# Editing an antibody Fv against a UPF0102 protein

Our target was the UPF0102 protein SAMN02745118_01398 from Halanaerobiales: MMLSKQELGRLGEKLASKYLLKKEYQIIEQNYRCRLGEIDIIAYKDNYFIFVEVKAKQNQNFGLPQEEVDFRKQQKIQQVARYYISQNPDLNVDFRFDVIAILYQGDDDYQLSHLRNAFSVV

Our starting binder was an antibody Fv: VH: QVQLVQSGAEVKKPGASVKVSCKASGYTFKAFGIHWVRQAPGQGLEWMGYIFIEIGYTKYNEKFKGKATMTSDTSASTAYMELSSLRSDDTAVYYCARTEAYSYFFAYWGQGTTVTVSS VL: DIVMTQSPSTLSASVGDRVTITCKASQSRFGDIAWYQQKPGKAPKLLISDGTDLQSGVPSRFSGSGSGTEFTLTISSLQPDDFATYFCQQYEDSISTFGQGTKLEIK

A model of the two together, with the target as the first chain:
């Protein structure tokens, strides 16, 4: 049975956060929002704050979602990340942007890829 | 084995402050967060927030912003929660807790610290 | 904000009874639900994680089920040690929300 677009997004974020926890990341924020936009997951590992974009598709689409984030989306994520950083001035950490792509195939079957440093900090 | 041992009961007057400690053992202290949960007399459990130890990052339930301050001392493997400007409705048992490694449920709990605020 | 509502608030039962405690979420959840047992003067004890996963050392008479907005804890044959207060918790996101509790009393 196909999930709605909203359900697929929630499932993708759940699977991504479970994956990150299993890889010994700490989940700092989920669904962070400000007036500039939103970030799906903010995570921490090895002195990095990692801003994660989650992309999910259902099995009606062959292969994983493209890991590329278009330039306008990159700019929005970067703006939100800079705002988040400005609200936490005592943090002395590095920053990066990651993409987690998920292909949901139903009945607990899915594929996941994690692209580290998917686009530059500007 | 993971253990969380809390400081003893406190009796305070309105307007005072209290600082509850939570000493951790049996795991790498800085690798996890410490959560704080309140239970008023005869009431349910209420999540207050957490501190992620490695970098001192804190996140508070909005209800407790300005009331609670969460800190830690990594060298002592101890987390702290301070309540300011105490009122009688701050009377409660305060627990520290730690999550399981791969999820957000609380596998490990301190024994609780009773804070009583009375005139 | 997700509100977890437990029912009943108090449940009277006898040893050997099958009891069911319900927790309703204000919005649909994917089953990130935990159940805790708490005895007077003690910290909560984790019984069940992820809706159905029984914790080590917890008797098999405890089980969890449910989906969407409704989740249940079942005790198949109540024992004297089971009289306590029970809490549910949702944790699908990083913000944890507890139900208000169900007190299970001896009849």
């Amino acid at each position: 049975m196909m999930l709605s677009k909203q359900e697929l997004g929630r499932l993708g974020e759940k699977l991504a956060s479970k994956y990150l926890l299993k890889k010994e990341y700490q989940i700092i924020e989920q669904n962070y929002r400000c007036r500039l936009g939103e970030i799906d997951i903010i995570a921490y590992k090895d002195n990095y704050f990692i801003f994660v974009e989650v992309k999910a598709k259902q099995n009606q689409n062959f292969g994983l979602p493209q890991e590329e984030v278009d330039f306008r989306k990159q700019q929005k994520i970067q703006q939100v990340a800079r705002y988040y950083i400005s609200q936490n001035p005592d943090l002395n950490v590095d920053f990066r942007f990651d993409v987690i792509a998920i292909l949901y195939q139903g009945d607990d079957d899915y594929q996941l890829s994690h692209l580290r440093n998917a686009f530059s900090v500007v | 084995q993971v253990q969380l041992v809390q400081s003893g009961a406190e009796v305070k007057k309105p307007g005072a402050s209290v600082k509850v400690s939570c000493k951790a053992s049996g795991y790498t202290f800085k690798a996890f967060g410490i959560h704080w949960v309140r239970q008023a007399p005869g009431q349910g459990l209420e999540w207050m927030g957490y501190i992620f130890i490695e970098i001192g990052y804190t996140k508070y339930n909005e209800k407790f912003k300005g009331k609670a301050t969460m800190t830690s001392d990594t060298s002592a493997s101890t987390a702290y929660m301070e309540l300011s400007s105490l009122r009688s409705d701050d009377t409660a048992v305060y627990y520290c807790a730690r999550t399981e490694a791969y999820s957000y449920f609380f596998a490990y709990w301190g024994q609780g610290t009773t804070v009583t605020v009375s005139s | 904000d997700i509100v977890m509502t437990q029912s009943p608030s108090t449940l009277s039962a006898s040893v050997g009874d099958r009891v069911t405690i319900t927790c309703k979420a204000s919005q649909s959840r994917f089953g990130d639900i935990a159940w805790y047992q708490q005895k007077p003067g003690k910290a909560p004890k984790l019984l069940i994680s992820d809706g159905t996963d029984l914790q080590s050392g917890v008797p098999s008479r405890f089980s969890g089920s449910g989906s969407g907005t409704e989740f249940t804890l079942t005790i198949s044959s109540l024992q004297p040690d089971d009289f306590a207060t029970y809490f549910c918790q949702q944790y699908e996101d990083s913000i944890s929300t507890f139900g208000q509790g169900t007190k299970l009393e001896i009849k």

The site had a charged helix, bearing target Arg10, Lys14 and Lys18, which faced the light chain. Beside it lay strands bearing target Gln26 through Gln30, Tyr44 and Phe49, covered mostly by the heavy chain. Every structure and binding effect here was inferred by computation, not observed. Binder residues are labelled heavy-chain or light-chain, and numbering runs sequentially along each chain.

1. We began with heavy-chain Phe52Asn and Tyr57Asn, plus light-chain Asp32Gln. The two rings had covered target Gln26, Ile28, Tyr44 and Tyr84, and the aspartate had formed salt bridges with target Lys14 and Lys18. This mutant was predicted to stick far less well than the starting design, which remained the current lead. It could not be placed reliably on the target, so lost packing and charge pairing were only plausible causes.

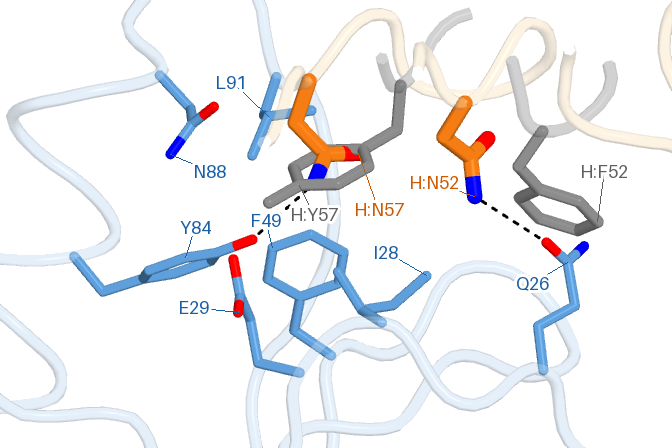
Heavy-chain Tyr57Asn and Phe52Asn near target Gln26, Ile28, Glu29 and Tyr84, with old side chains gray, new ones orange and target residues blue. Dashes in these pictures mark polar contacts in a single prediction; the text goes by what most predictions agree on, which may be fewer bonds.

2. Light-chain Phe30Tyr added a hydroxyl to a ring lying against target Glu7, Arg10, Leu11 and Lys14. The prediction: a worse binder. Tyrosine traded packing against Glu7 for a hydrogen bond to its backbone, perhaps too little return for taking a polar group out of water.

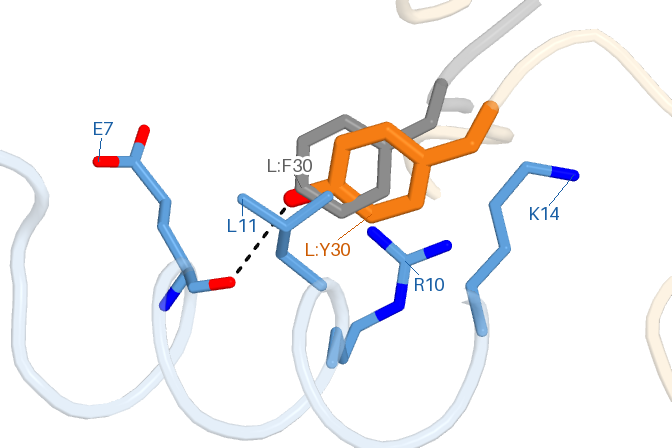
Light-chain Phe30Tyr beside target Glu7, Arg10, Leu11 and Lys14.

3. Heavy-chain Ala101Asn replaced a CDR-H3 residue that grazed target Leu21. Compared with the current lead, its modelled binding was judged worse. Asparagine found no lasting partner, and the hydrogen bond from heavy-chain Tyr104 to target Gln30 disappeared, but the contacts gave no clear cause.

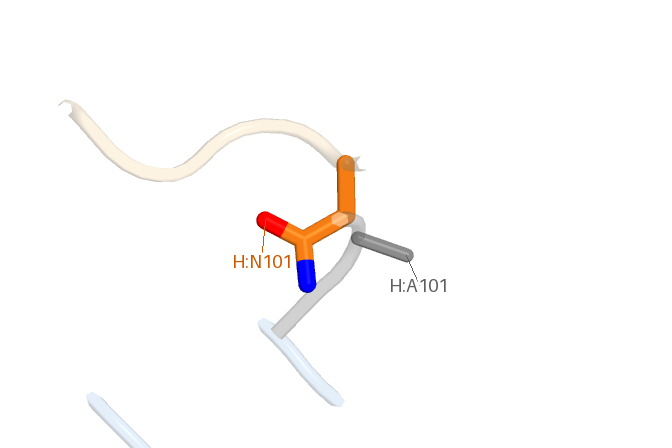
Heavy-chain Ala101Asn, with no target residue near enough to draw.

4. Next came heavy-chain Lys59His with light-chain Glu92Asn and Ser94Gln. The lysine had paired with target Glu29, the glutamate with target Arg10, and the serine backbone with target Gln30. The takeaway: predicted binding held about steady, and the lead stayed. Both salt bridges went, but histidine hydrogen-bonded to Glu29 and glutamine to the backbone of target Ile27. New bonds from CDR-L3 to target Gln30 and Asn31 may also have compensated.

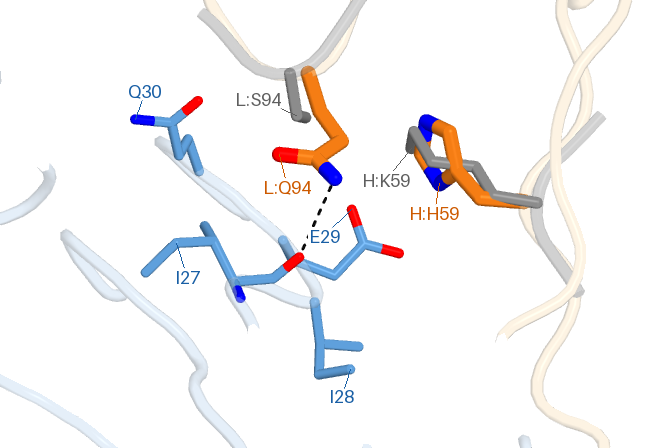
Light-chain Ser94Gln and heavy-chain Lys59His beside target Ile27 through Gln30.

5. This mutant combined heavy-chain Ala31Gln and Lys59Tyr with light-chain Phe30Tyr. The old residues had respectively brushed target Gln26, paired with target Glu29 and rested on the helix. It was expected to bind far more weakly than the current lead. Glutamine made no stable contact, the Glu29 salt bridge vanished, and light-chain Tyr30 reached only target Leu11 and Lys14. Losing the charge pair may have compounded an already unfavorable ring edit.

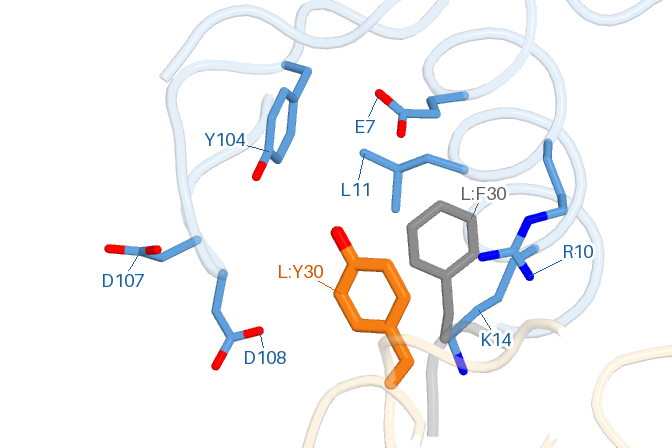
Light-chain Phe30Tyr with target residues including Glu7, Arg10, Leu11 and Lys14.

6. Heavy-chain Ile55Val and Tyr102Arg came with light-chain Arg29Asp. The isoleucine had touched target Tyr44 and Phe49, the tyrosine target Leu21 and Lys22, and the arginine had sat near the like-charged target Arg10. The computed result: essentially no change in binding, and no new lead. Valine added target Leu91 and Val93, the new arginine exchanged packing for a bond to the Lys22 backbone, and aspartate hardly met Arg10. Gains and losses may have cancelled.

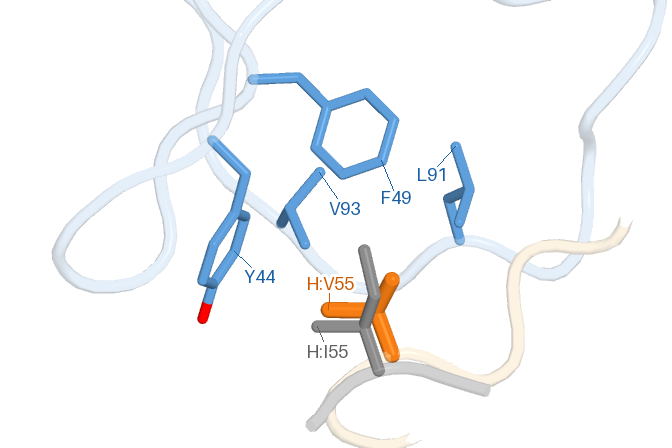
Heavy-chain Ile55Val among target Tyr44, Phe49, Leu91 and Val93.

7. Light-chain Asp32Ala changed the residue bridging target Lys14 and Lys18. Set against the current lead, its predicted binding was worse. Alanine only skimmed Lys14, suggesting that these neighboring lysines favored a negative partner.

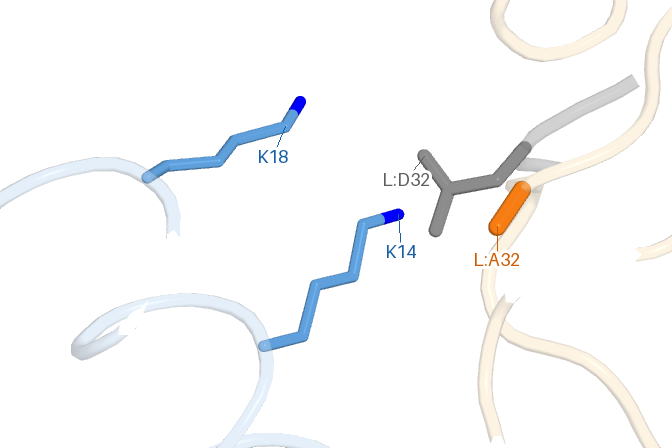
Light-chain Asp32Ala facing target Lys14 and Lys18.

8. Heavy-chain Phe32Ile altered a residue with no persistent target contact. The upshot: modelled binding stayed about level, and the edit was not kept. Isoleucine just reached target Gln26, as suited a peripheral position. Heavy-chain Tyr104 again lost its bond to target Gln30, so that bond probably mattered little.

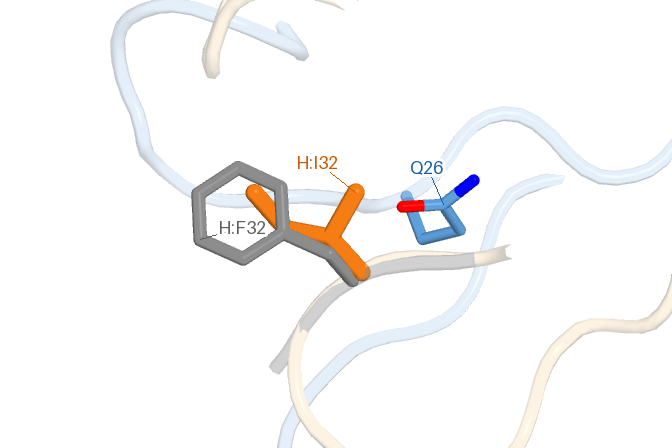
Heavy-chain Phe32Ile near target Gln26.

9. Heavy-chain Phe32Tyr, Phe52Tyr and Tyr57Val came together. The first position had lacked a regular partner, and the second had covered target Gln26, Ile28 and Tyr44. The third had leaned on target Ile28 and Tyr84 while hydrogen-bonding to Glu29 and Tyr84. The mutant was predicted to hold the target less well than the current lead. The new tyrosines behaved like their predecessors, but valine made only glancing contacts, making it the likeliest cause, though it was not tested alone.

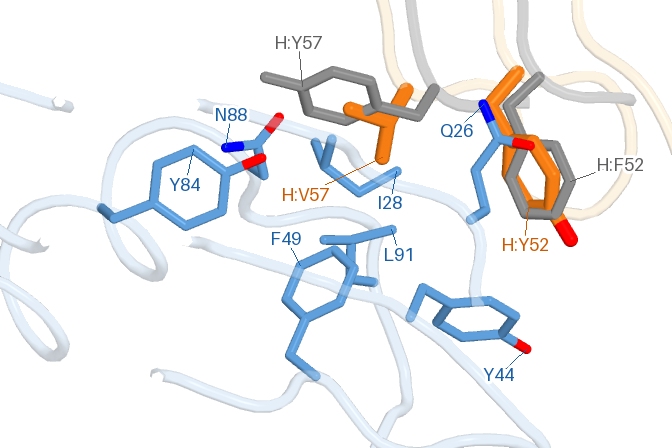
Heavy-chain Tyr57Val and Phe52Tyr near target Gln26, Ile28, Tyr44 and Tyr84.

10. Heavy-chain Ile55Leu and Tyr104Glu accompanied light-chain Asp50Gln. On the target, the isoleucine had met Tyr44 and Phe49, the tyrosine Ile27 and Gln30, and the aspartate Lys18. The prediction: much the same binding, so the lead stood. Leucine preserved the packing, glutamate lay against target Leu21, and glutamine gave up the Lys18 salt bridge. New CDR-L3 hydrogen bonds to target Gln30 and Asn31 possibly offset the losses.

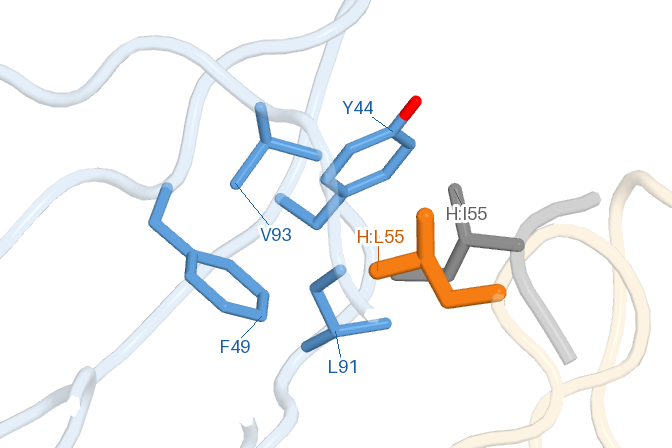
Heavy-chain Ile55Leu among target Tyr44, Phe49, Leu91 and Val93.

11. Light-chain Arg29Gly removed the side chain near target Arg10. Its computed binding was judged better, and it became the current lead. Glycine merely brushed target Lys14, while light-chain Glu92 gained a salt bridge to that lysine and heavy-chain Tyr102 engaged target Glu24. Relief of charge repulsion probably helped. Aspartate had also removed the positive charge in mutant 6 without a net gain, so either glycine's flexibility mattered or the accompanying edits had masked a benefit.

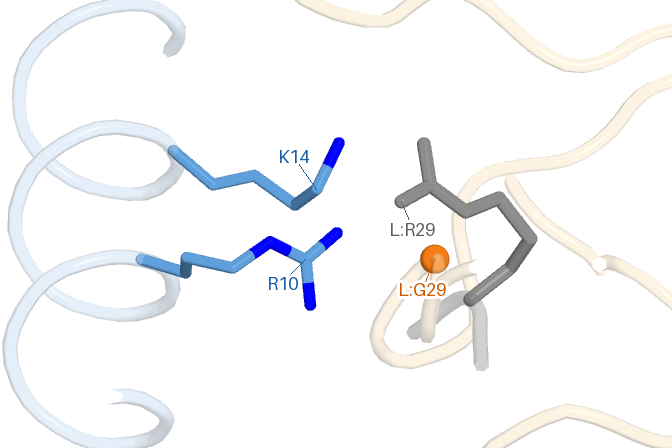
Light-chain Arg29Gly near target Arg10 and Lys14.

12. Heavy-chain Ser103His was joined by light-chain Phe30Met and Asp93Leu. The serine had grazed target Leu21, the phenylalanine had lain along the helix, and the aspartate had hydrogen-bonded to target Gln30 and Asn31. The takeaway: predicted binding deteriorated sharply. Histidine stayed marginal, methionine lost target Glu7, and leucine touched Asn31 without those hydrogen bonds. The light-chain edits looked responsible, but their effects could not be separated.

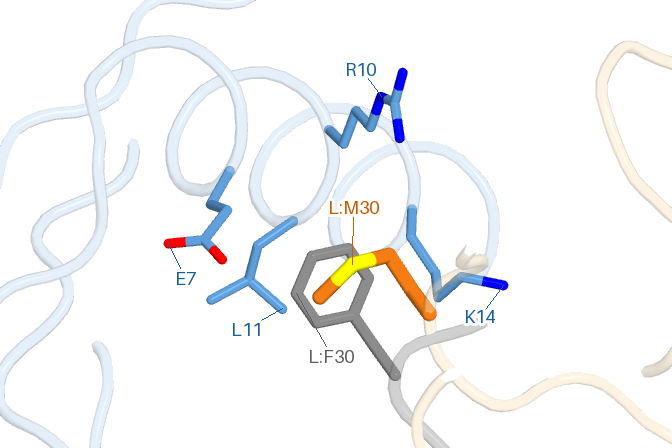
Light-chain Phe30Met beside target Glu7, Arg10, Leu11 and Lys14.

13. Heavy-chain Ile55Val now appeared alone, shortening a residue that touched target Tyr44, Phe49 and Leu91. This mutant was expected to stick about as well as the current lead and was not retained. Valine kept the same partners, so the extra methyl group seemed dispensable.

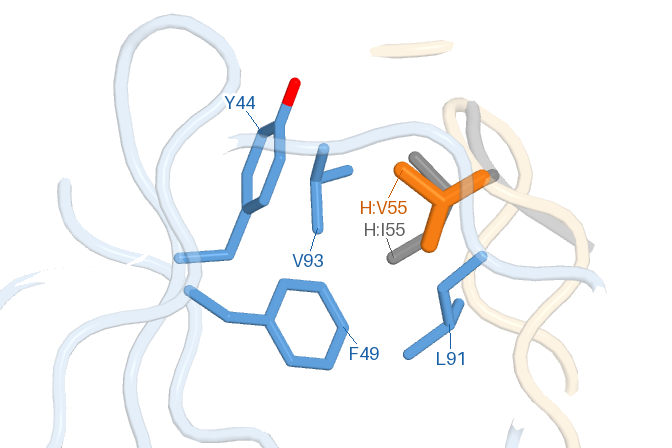
Heavy-chain Ile55Val beside target Tyr44, Phe49, Leu91 and Val93.

14. Heavy-chain Gly33Met added a side chain where there had been no consistent target contact. The modelled result: a better binder, which became the current lead. Methionine lightly touched target Gln26, Ile27 and Ile28, and heavy-chain Tyr104 settled against target Lys18. The flexible side chain may have filled spare room beside the strand, although such faint contacts did not fully explain the gain.

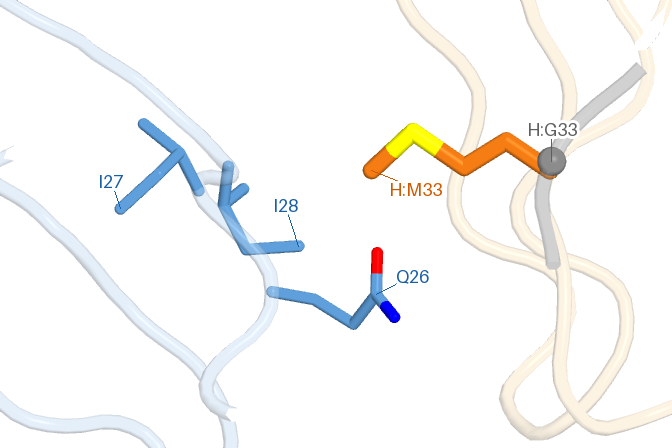
Heavy-chain Gly33Met beside target Gln26, Ile27 and Ile28.

15. Heavy-chain Ala31Asp, Ile55Val and Tyr102Arg followed. On the target, the alanine had skimmed Gln26, the isoleucine had met Tyr44 and Phe49, and the tyrosine Lys22 and Glu24. Predicted binding was judged better, and all three edits entered the current lead. The aspartate's backbone bonded to Gln26, and valine added target Leu91 and Val93. Arginine stretched along target Leu21 and Lys22 and formed a salt bridge with Glu24, while light-chain Asp50 lost its own with target Lys18. The Glu24 pairing, absent in mutant 6, was a plausible contributor, but no mutant isolated it.

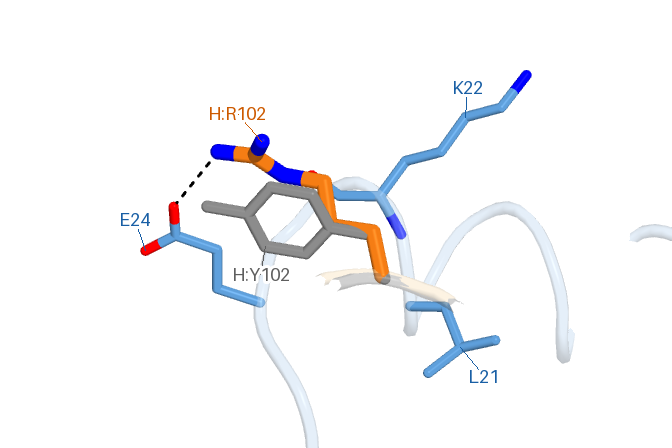
Heavy-chain Tyr102Arg beside target Leu21, Lys22 and Glu24.

16. Heavy-chain Val55Phe enlarged the residue nestled among target Tyr44, Phe49, Leu91 and Val93. The upshot: computed binding fell steeply. Phenylalanine kept those partners, but heavy-chain Glu54 lost its packing against Tyr44, and heavy-chain Tyr57 against Phe49 and Leu91. The ring probably crowded its neighbors in a space that had accepted valine, isoleucine and leucine.

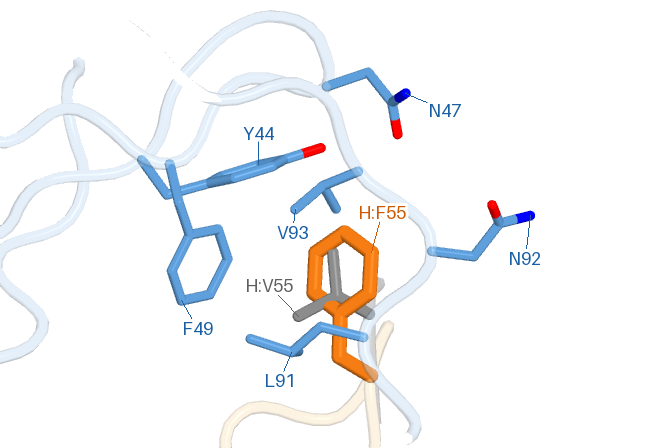
Heavy-chain Val55Phe among target residues including Tyr44, Phe49, Leu91 and Val93.

The best design was mutant 15, carrying light-chain Arg29Gly and heavy-chain Ala31Asp, Gly33Met, Ile55Val and Tyr102Arg. It was predicted to bind far better than the start, with a confidently modelled interface.

Its sequence was: VH: QVQLVQSGAEVKKPGASVKVSCKASGYTFKDFMIHWVRQAPGQGLEWMGYIFIEVGYTKYNEKFKGKATMTSDTSASTAYMELSSLRSDDTAVYYCARTEARSYFFAYWGQGTTVTVSS VL: DIVMTQSPSTLSASVGDRVTITCKASQSGFGDIAWYQQKPGKAPKLLISDGTDLQSGVPSRFSGSGSGTEFTLTISSLQPDDFATYFCQQYEDSISTFGQGTKLEIK

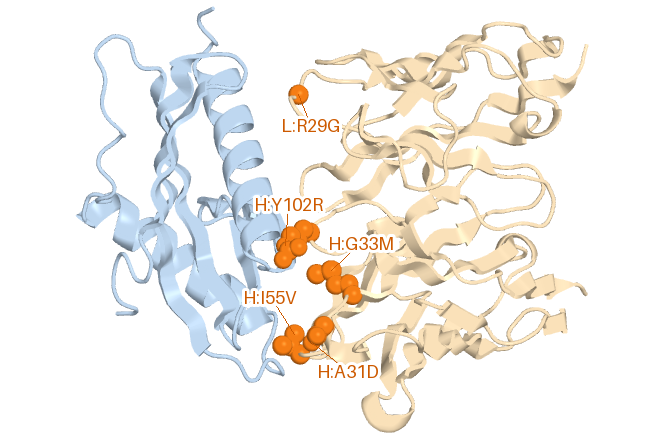
The final complex, with the target pale blue, the binder pale orange and side chains that differ from the start as orange spheres.

So what did this target want? Along its helix, the predictions favored phenylalanine at light-chain 30, an acid at light-chain 32 facing target Lys14 and Lys18, and glycine over arginine at light-chain 29. Across its strands, they favored aromatic rings at heavy-chain 52 and 57, a modest aliphatic side chain at heavy-chain 55, and methionine at heavy-chain 33. Support for those two rings came only from combined edits, as did support for heavy-chain Arg102 facing target Glu24, a hydrogen-bond donor at heavy-chain 59 reaching target Glu29, and light-chain Asp93 facing target Asn31. The predictions argued against positive charge beside target Arg10, a hydroxyl on the light-chain 30 ring, asparagine at heavy-chain 101 and a bulky ring at heavy-chain 55.